Q: What chemical problem does this site pose?

A: The target, a dockerin domain-containing protein from Acetivibrio mesophilus, presents hydrophobic side chains amid polar loops and charged groups. A nanobody has to cover the greasy parts while finding partners for the polar groups it buries. All structures and outcomes here are model predictions, and experiments might show otherwise.

Q: The target sequence is: MPTPTHKPTSMPTTTHKPTPITTAICVPTPTPTSSVEILYGDLNNDNNVNSTDVTYMKRFLLGRLNTLPNPEVADVNQDGKINSTDLTILRRYILRRISSLPI

The starting nanobody is: QVQLVESGGGLVQAGGSLKVSCAASGRTIKYYDLAWFRQAPGKEREFVSGIDTDGTAKYADSVKGRFTISRDNTKNTVSLQMDSLKPEDTAVYYCAAAVRPGGFYEGPSAFPYWGQGTQVTVSS

The two are predicted to dock like this:
Amino acid sequence: MPTPTHKPTSMPTTTHKPTPITTAICVPTPTPTSSVEILYGDLNNDNNVNSTDVTYMKRFLLGRLNTLPNPEVADVNQDGKINSTDLTILRRYILRRISSLPI
Amino acid sequence: QVQLVESGGGLVQAGGSLKVSCAASGRTIKYYDLAWFRQAPGKEREFVSGIDTDGTAKYADSVKGRFTISRDNTKNTVSLQMDSLKPEDTAVYYCAAAVRPGGFYEGPSAFPYWGQGTQVTVSS
Repeated sequence: MPTPTHKPTSMPTTTHKPTPITTAICVPTPTPTSSVEILYGDLNNDNNVNSTDVTYMKRFLLGRLNTLPNPEVADVNQDGKINSTDLTILRRYILRRISSLPI
Repeated sequence: QVQLVESGGGLVQAGGSLKVSCAASGRTIKYYDLAWFRQAPGKEREFVSGIDTDGTAKYADSVKGRFTISRDNTKNTVSLQMDSLKPEDTAVYYCAAAVRPGGFYEGPSAFPYWGQGTQVTVSS
């Protein structure tokens, strides 16, 4: 609402409701720079680590892809390279032979 | 996504030197193969130089011995030092990036990410 007359009324069709009564928080708060949102092994960026990611890694290593949404998550042993070692580790993780990523 | 911005272009006399740089943001360039391409008016974009994730450089025959590519993963930049410039080097120079499992490809179709280009003009 760009005009100042009806401050308590808001919109846009919303599921917001309880009246936030309050002060508008229109100032963008800087997000703390935490790097904990990386999901290692999630090559196709669907927030899961499963056999689809293994297929994605295989296609990448065969040269059928020339980009990854976030290359860092493919480097699951954090050696700075994305190669067949990472594929092996990802398979072991999905088979529950490795309990967490990265290693 | 990685975003690329070139700088350092300009006008230089034949025989002179110029350095163009490409600043990357959004992702570290550590995992990317990086390349410079150029496009002169009325011509197709052509490979100039590339550098892989291990720091191994390649050069087109027409620039070999005159141009030097380098990458600085700490500053997130790739640079092209161009010496002994000729009028034939006049072009828009583009920075490009790709993630590949090994092996470097010189075709522009191998690169999904591109900068906007910087003009290099070499006068006689």

How do they meet?

A: Numbering runs sequentially along each chain, without an antibody scheme. The binder's CDR1 lies against the target's stretch from Pro69 to Ile82, and Asp54 in CDR2 forms a salt bridge with the target's Lys81. CDR3 covers the target's helical Phe60 and Leu61 and its loop residues Asn66 and Thr67.

Q: What happens with tyrosine 31 to isoleucine, in CDR1?

A: The design is predicted to bind more weakly. Tyr31 packs against the target's Pro71, Glu72, Asp75, Gly80 and Ile82 and hydrogen-bonds to Asp75. Isoleucine lacks both the reach and the hydroxyl, a likely cause, though its placement is uncertain.

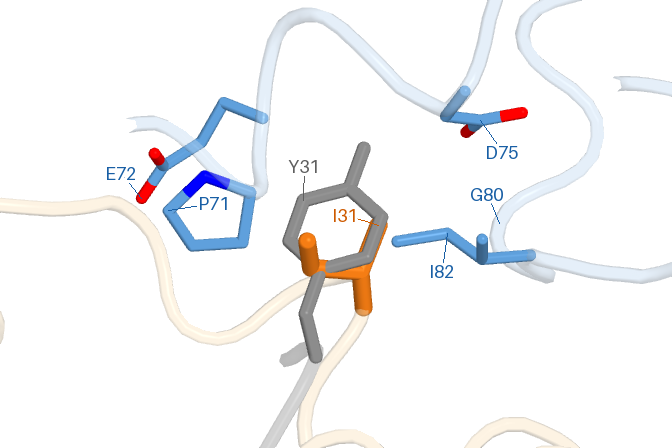
Tyrosine 31 to isoleucine near Pro71, Asp75 and Ile82, with the old side chain gray, the new one orange and target residues blue. Here and below, any dashes link polar atoms that lie close in one sampled model; the description keeps to bonds found in a majority of the models.

Q: And tyrosine 32 to phenylalanine in CDR1, with proline 101 to arginine in CDR3?

A: Computed binding goes down, and no reliable pose emerges. Tyr32 rests on the target's Pro71, and Pro101 on its Phe60 and Leu61. A charge may suit that hydrophobic pair poorly, but neither replacement is isolated.

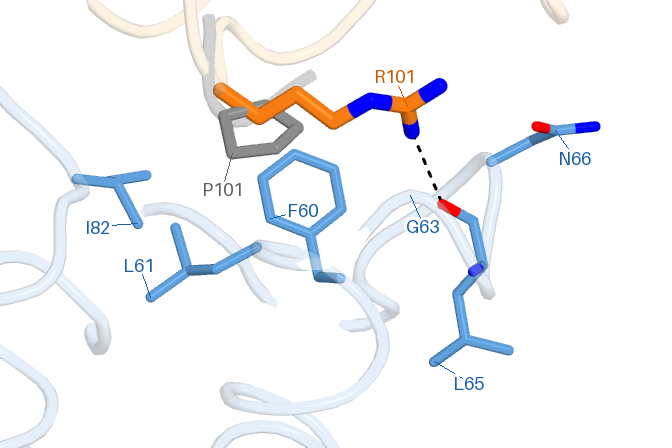
Proline 101 to arginine near the target's Phe60 and Leu61.

Q: What about proline 112 to valine, in CDR3?

A: This is predicted to weaken binding. Pro112 lies against the target's Asn66, while valine's position is unresolved. Proline's ring restricts the backbone and may hold the loop in shape.

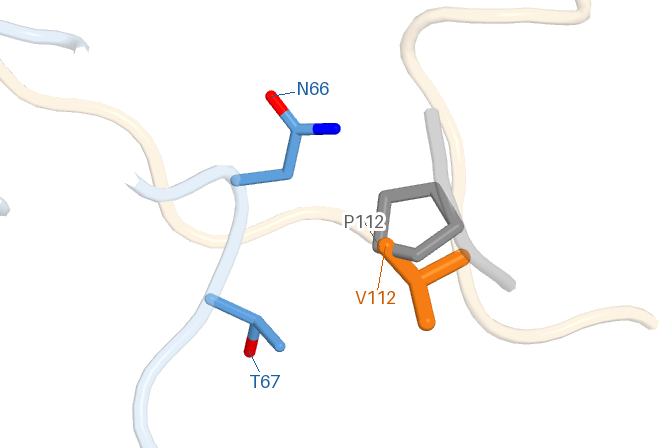
Proline 112 to valine beside the target's Asn66 and Thr67.

Q: How does lysine 30 to tyrosine, in CDR1, fare?

A: Computed binding is essentially unchanged. Lys30 only grazes the target's Gly80, and the tyrosine packs against it with no evident benefit. The starting design remains the running best.

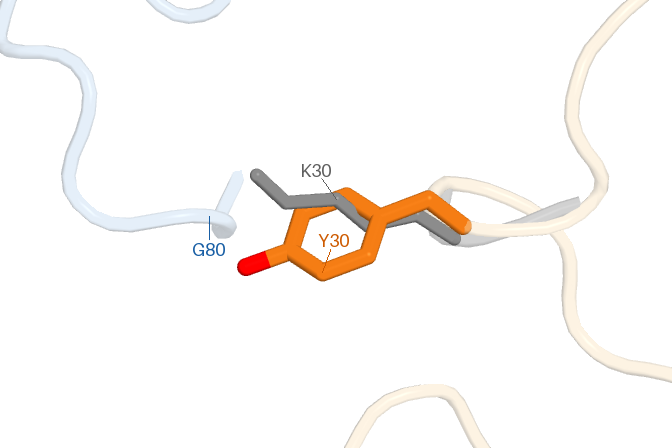
Lysine 30 to tyrosine beside the target's Gly80.

Q: What does proline 101 to tyrosine do?

A: It is predicted to stabilize the complex, and this design becomes the running best. Tyr101 keeps proline's contacts with the target's Phe60 and Leu61 and also reaches Asn83, so the broad ring probably covers this patch better. The binder's Val99 gains a backbone-to-backbone hydrogen bond with the target's Thr67.

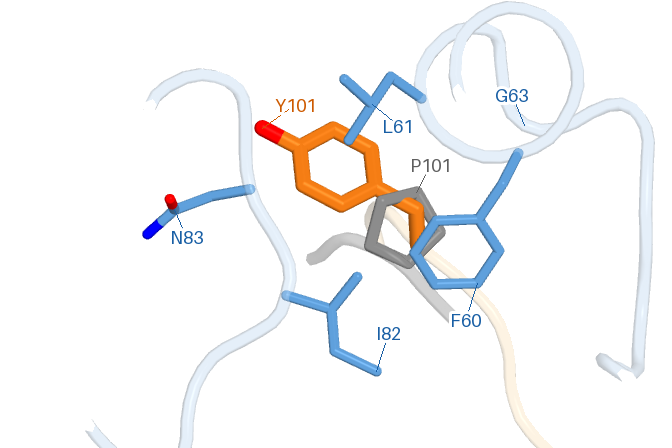
Proline 101 to tyrosine near the target's Phe60, Leu61 and Asn83.

Q: And arginine 100 to lysine with alanine 110 to valine, both in CDR3?

A: The design is predicted to bind much more weakly. In the running best, Arg100 packs on the target's Asn66 and Ala110 just brushes it. The variant has no dependable pose to show which replacement matters.

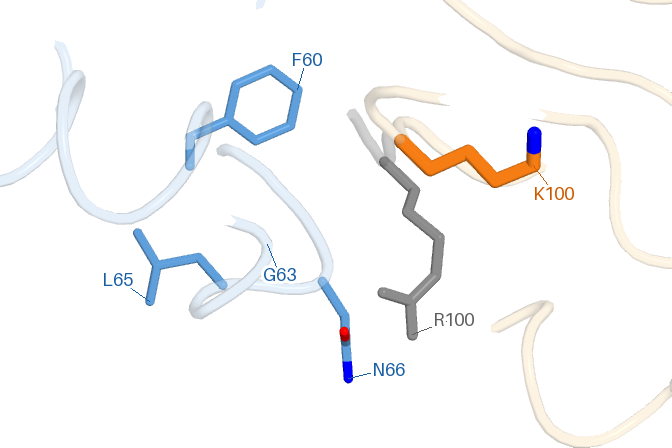
Arginine 100 to lysine near the target's Phe60, Leu65 and Asn66.

Q: What about alanine 98 to isoleucine with proline 112 to arginine, in the same loop?

A: Computed binding falls sharply. Ala98 is barely in contact with the target's Asn66, and Pro112 sits against Asn66 and Thr67. Two larger side chains might crowd that loop, but the new arrangement is uncertain.

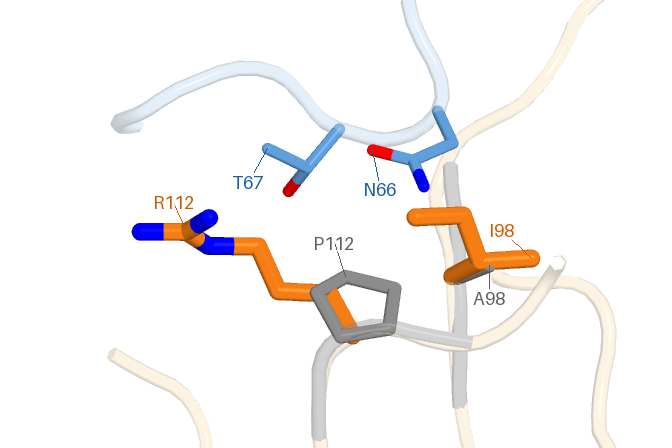
Alanine 98 to isoleucine and proline 112 to arginine, overlaid on the earlier pose by the target's Asn66 and Thr67.

Q: How about arginine 100 to aspartate with tyrosine 101 to glycine?

A: Together they are predicted to destabilize the complex greatly, leaving no trustworthy pose. One reverses a charge beside the target's Asn66, and the other removes the ring covering its Phe60, Leu61 and Asn83. Either could be responsible.

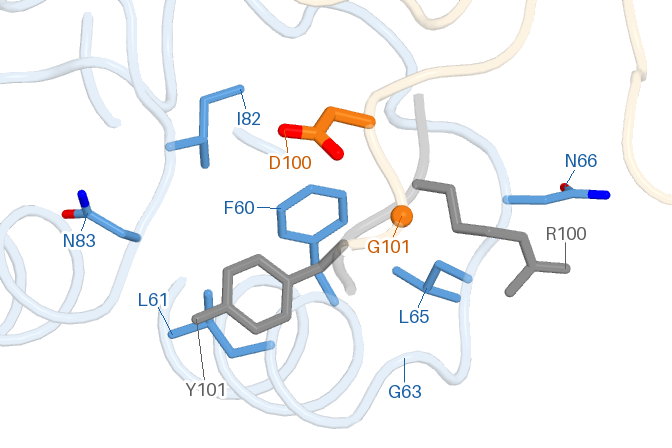
Arginine 100 to aspartate and tyrosine 101 to glycine, overlaid on the earlier pose near the target's Phe60, Leu61 and Asn66.

Q: And tyrosine 31 to valine with proline 112 to isoleucine?

A: This design is predicted to bind far more weakly, and its pose is unclear. It gives up the hydroxyl that bonds to the target's Asp75 and the proline against its Asn66 and Thr67, echoing the earlier losses at each position.

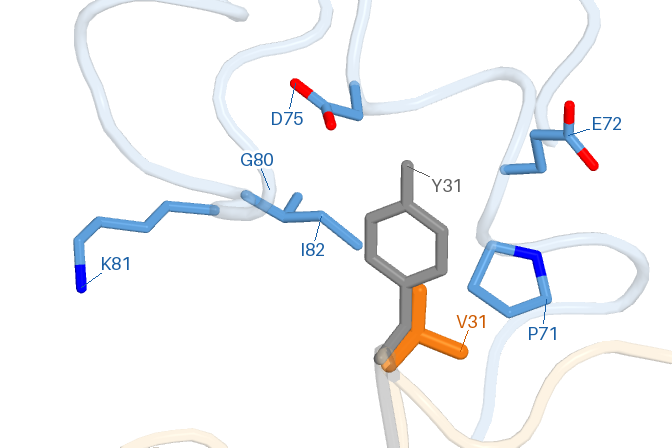
Tyrosine 31 to valine, overlaid on the earlier pose near the target's Pro71, Asp75 and Ile82.

Q: What does arginine 100 to lysine do alone?

A: Computed binding drops steeply, with no reliable pose. The charge is retained, so in this design arginine's flat guanidinium group may matter for packing on the target's Asn66.

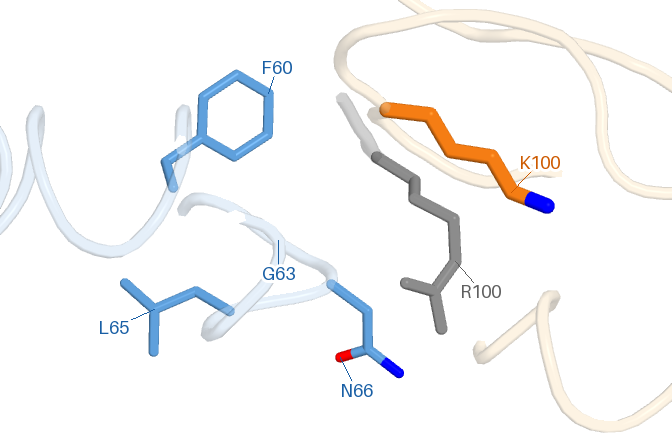
Arginine 100 to lysine beside the target's Gly63, Leu65 and Asn66.

Q: What about tyrosine 32 to arginine?

A: It is predicted to weaken binding severely. Tyr32 lies on the target's Pro71, and aromatic rings pack well against proline. A flexible, charged chain is probably a poor substitute, although its placement is unresolved.

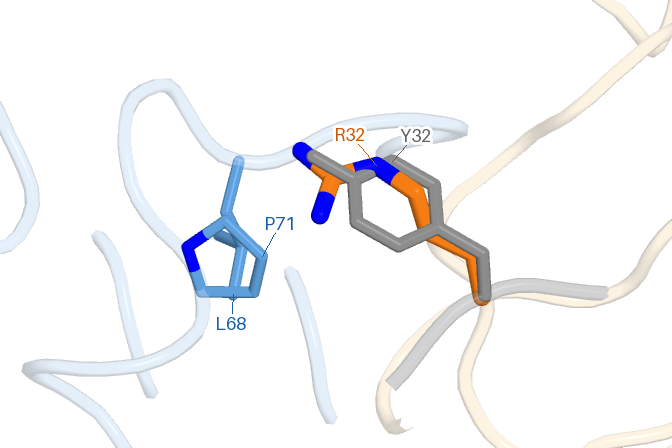
Tyrosine 32 to arginine, overlaid on the earlier pose by the target's Leu68 and Pro71.

Q: And alanine 98 to threonine with tyrosine 105 to serine, both in CDR3?

A: The design is predicted to bind more tightly and becomes the running best. Where alanine hardly meets the target's Asn66, Thr98 hydrogen-bonds to its backbone. Neither residue at 105 makes steady target contact. The new bond is a plausible cause, but the serine could contribute indirectly.

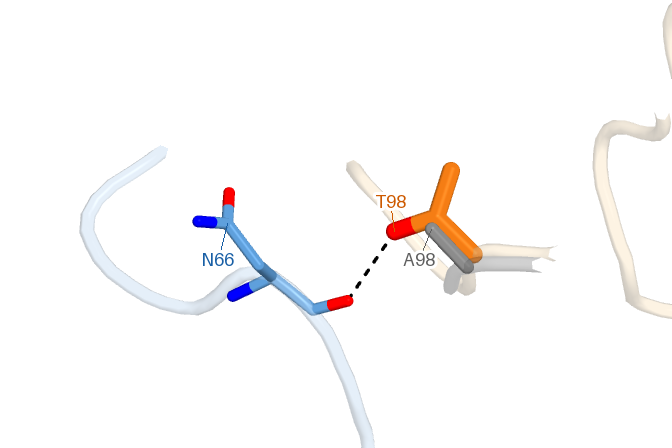
Alanine 98 to threonine beside the target's Asn66.

Q: How does tyrosine 101 to alanine fare?

A: Computed binding goes down. Ala101 loses the ring's contacts with the target's Phe60, Leu61 and Asn83. The binder's Val99 and Tyr113 also lose hydrogen bonds to the target's Thr67, suggesting that the ring helps seat the whole loop.

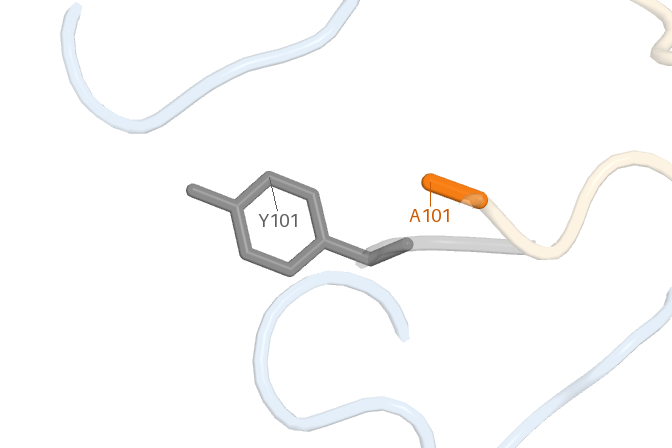
Tyrosine 101 to alanine, with the old binder overlaid on the new pose and no target residue near enough to draw.

Q: What do arginine 100 to lysine and alanine 110 to valine do in the current running best?

A: Here they are predicted to strengthen binding, giving a new running best. Lys100, like arginine, only skims the target's Phe60, Leu65 and Asn66, while the backbone of Val110 gains a hydrogen bond to Asn66. This pair is strongly unfavorable before Thr98 and Ser105 are present. With them, Arg100 no longer packs on Asn66, which may make it easier to replace.

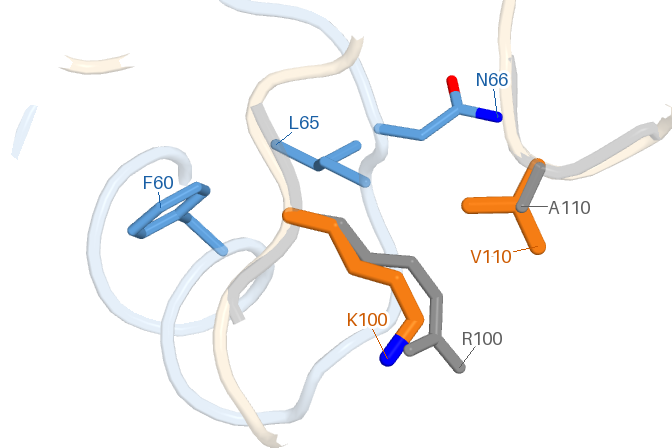
Arginine 100 to lysine and alanine 110 to valine near the target's Phe60, Leu65 and Asn66, with the old binder overlaid on the new pose.

Q: And aspartate 33 to asparagine, in CDR1?

A: This is predicted to stabilize the complex, so it joins the running best. Neither residue touches the target consistently, though the binder's Val99 trades packing on the target's Pro71 for Asn66. Removing a charge may alter how the loops settle, but the contacts offer no clear explanation.

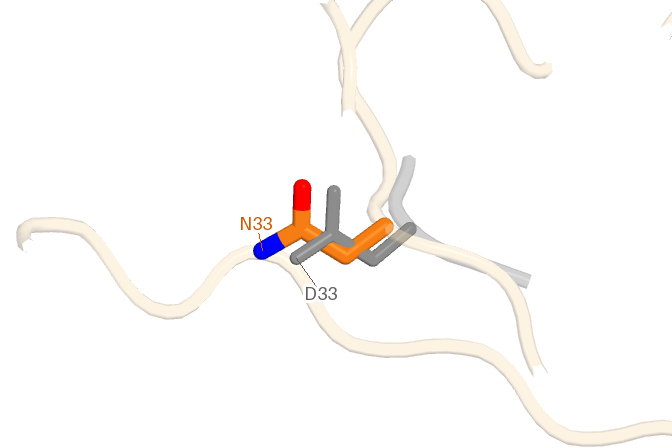
Aspartate 33 to asparagine, with no target residue near enough to draw.

Q: What about lysine 100 to arginine?

A: Computed binding stays about level, and lysine is kept. Lys100 now hydrogen-bonds to the backbone of the target's Gly63. Arginine does likewise and adds a bond to Asn66, without apparent gain.

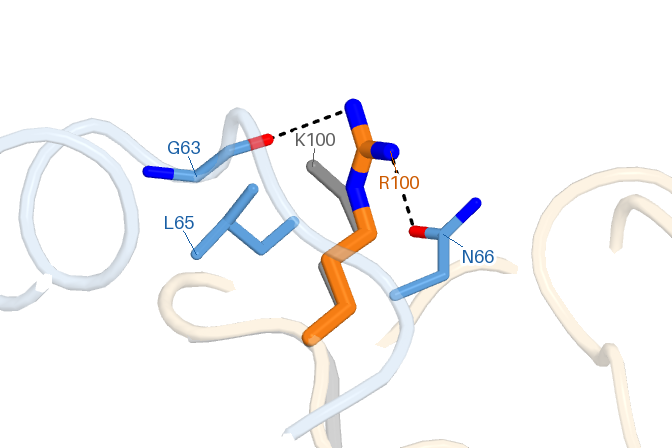
Lysine 100 to arginine beside the target's Gly63 and Asn66.

Q: What does threonine 98 to valine do?

A: It is predicted to destabilize the complex substantially. Valine has nearly threonine's shape but no hydroxyl, and the hydrogen bond to the backbone of the target's Asn66 disappears. The binder's Val99 loses its own backbone bond to Asn66, shifting toward the target's Thr67 and Pro71. The hydroxyl therefore seems to anchor this segment.

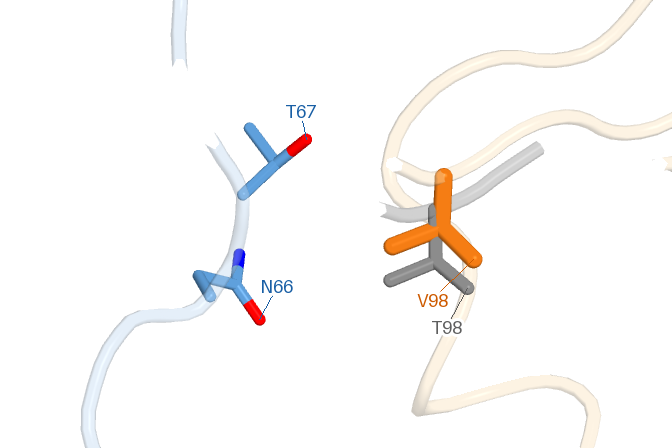
Threonine 98 to valine beside the target's Asn66 and Thr67.

Q: And tyrosine 32 to arginine with proline 112 to glutamate?

A: Computed binding falls a long way, and the pose is uncertain. Charged chains replace the rings that pack on the target's Pro71 and on its Asn66 and Thr67. Arg32 is already costly alone in an earlier design, so glutamate's share is unknown.

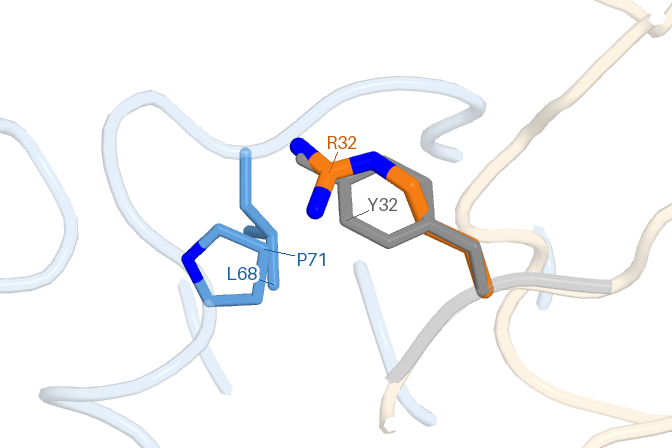
Tyrosine 32 to arginine, overlaid on the earlier pose near the target's Leu68 and Pro71.

Q: How about arginine 27 to asparagine in CDR1, with valine 99 to methionine in CDR3?

A: The design is predicted to bind more weakly. Asn27 loses arginine's hydrogen bond to the backbone of the target's Pro69 and its packing on Asn70. Met99 keeps the backbone bond to the target's Asn66 but exchanges packing there for Pro71. The lost arginine contacts are a plausible cause, though methionine may share responsibility.

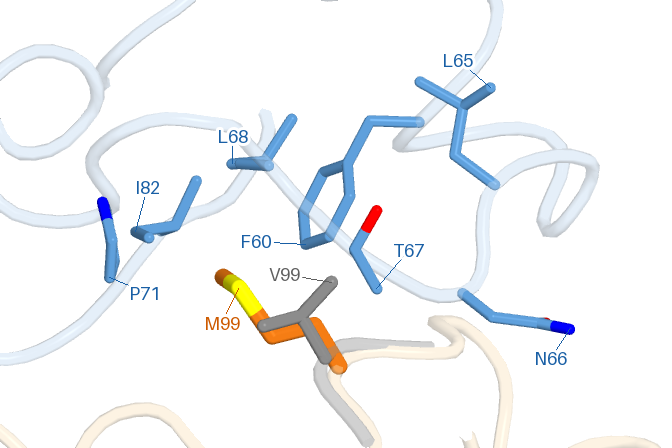
Valine 99 to methionine among the target's Phe60, Asn66, Thr67, Leu68 and Pro71.

Q: Which design is best overall?

A: The one carrying Asn33, Thr98, Lys100, Tyr101, Ser105 and Val110. It is predicted to bind far more tightly than the start, with a confidently modelled interface.

Its sequence is: QVQLVESGGGLVQAGGSLKVSCAASGRTIKYYNLAWFRQAPGKEREFVSGIDTDGTAKYADSVKGRFTISRDNTKNTVSLQMDSLKPEDTAVYYCAATVKYGGFSEGPSVFPYWGQGTQVTVSS

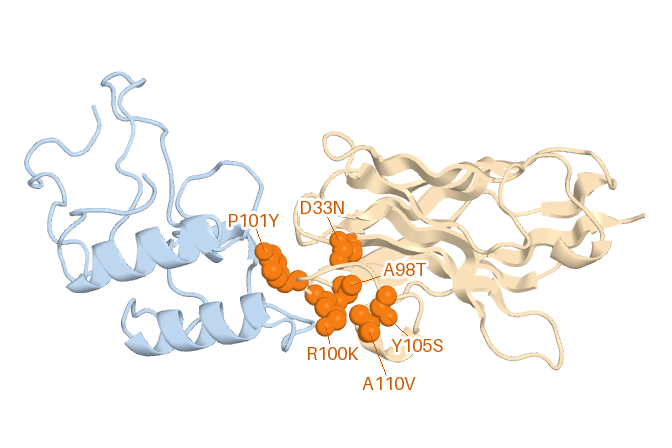
The final complex, with the target pale blue, the binder pale orange and side chains that differ from the start as orange spheres.

Q: What does this target want from a binder?

A: The predictions favor hydrogen bonds to the backbone of the target's Asn66, from a small hydroxyl-bearing side chain at binder position 98 and the backbone of Val99. They also favor rings: Tyr101 over the target's Phe60 and Leu61, Tyr31 reaching its Asp75, Tyr32 on its Pro71, and Pro112 against its Asn66 and Thr67.

The binder's Arg27 and Asp54 supply polar contacts to the target's Pro69 backbone and Lys81, although Asp54 is never varied. Neutral asparagine is preferred to aspartate at binder position 33. Position 100 accepts lysine or arginine in the final setting, but that tolerance depends on the surrounding sequence.

The predictions argue against aliphatic replacements at 31, a positive charge at 32, a tiny side chain at 101, and losing either the hydroxyl at 98 or the proline at 112.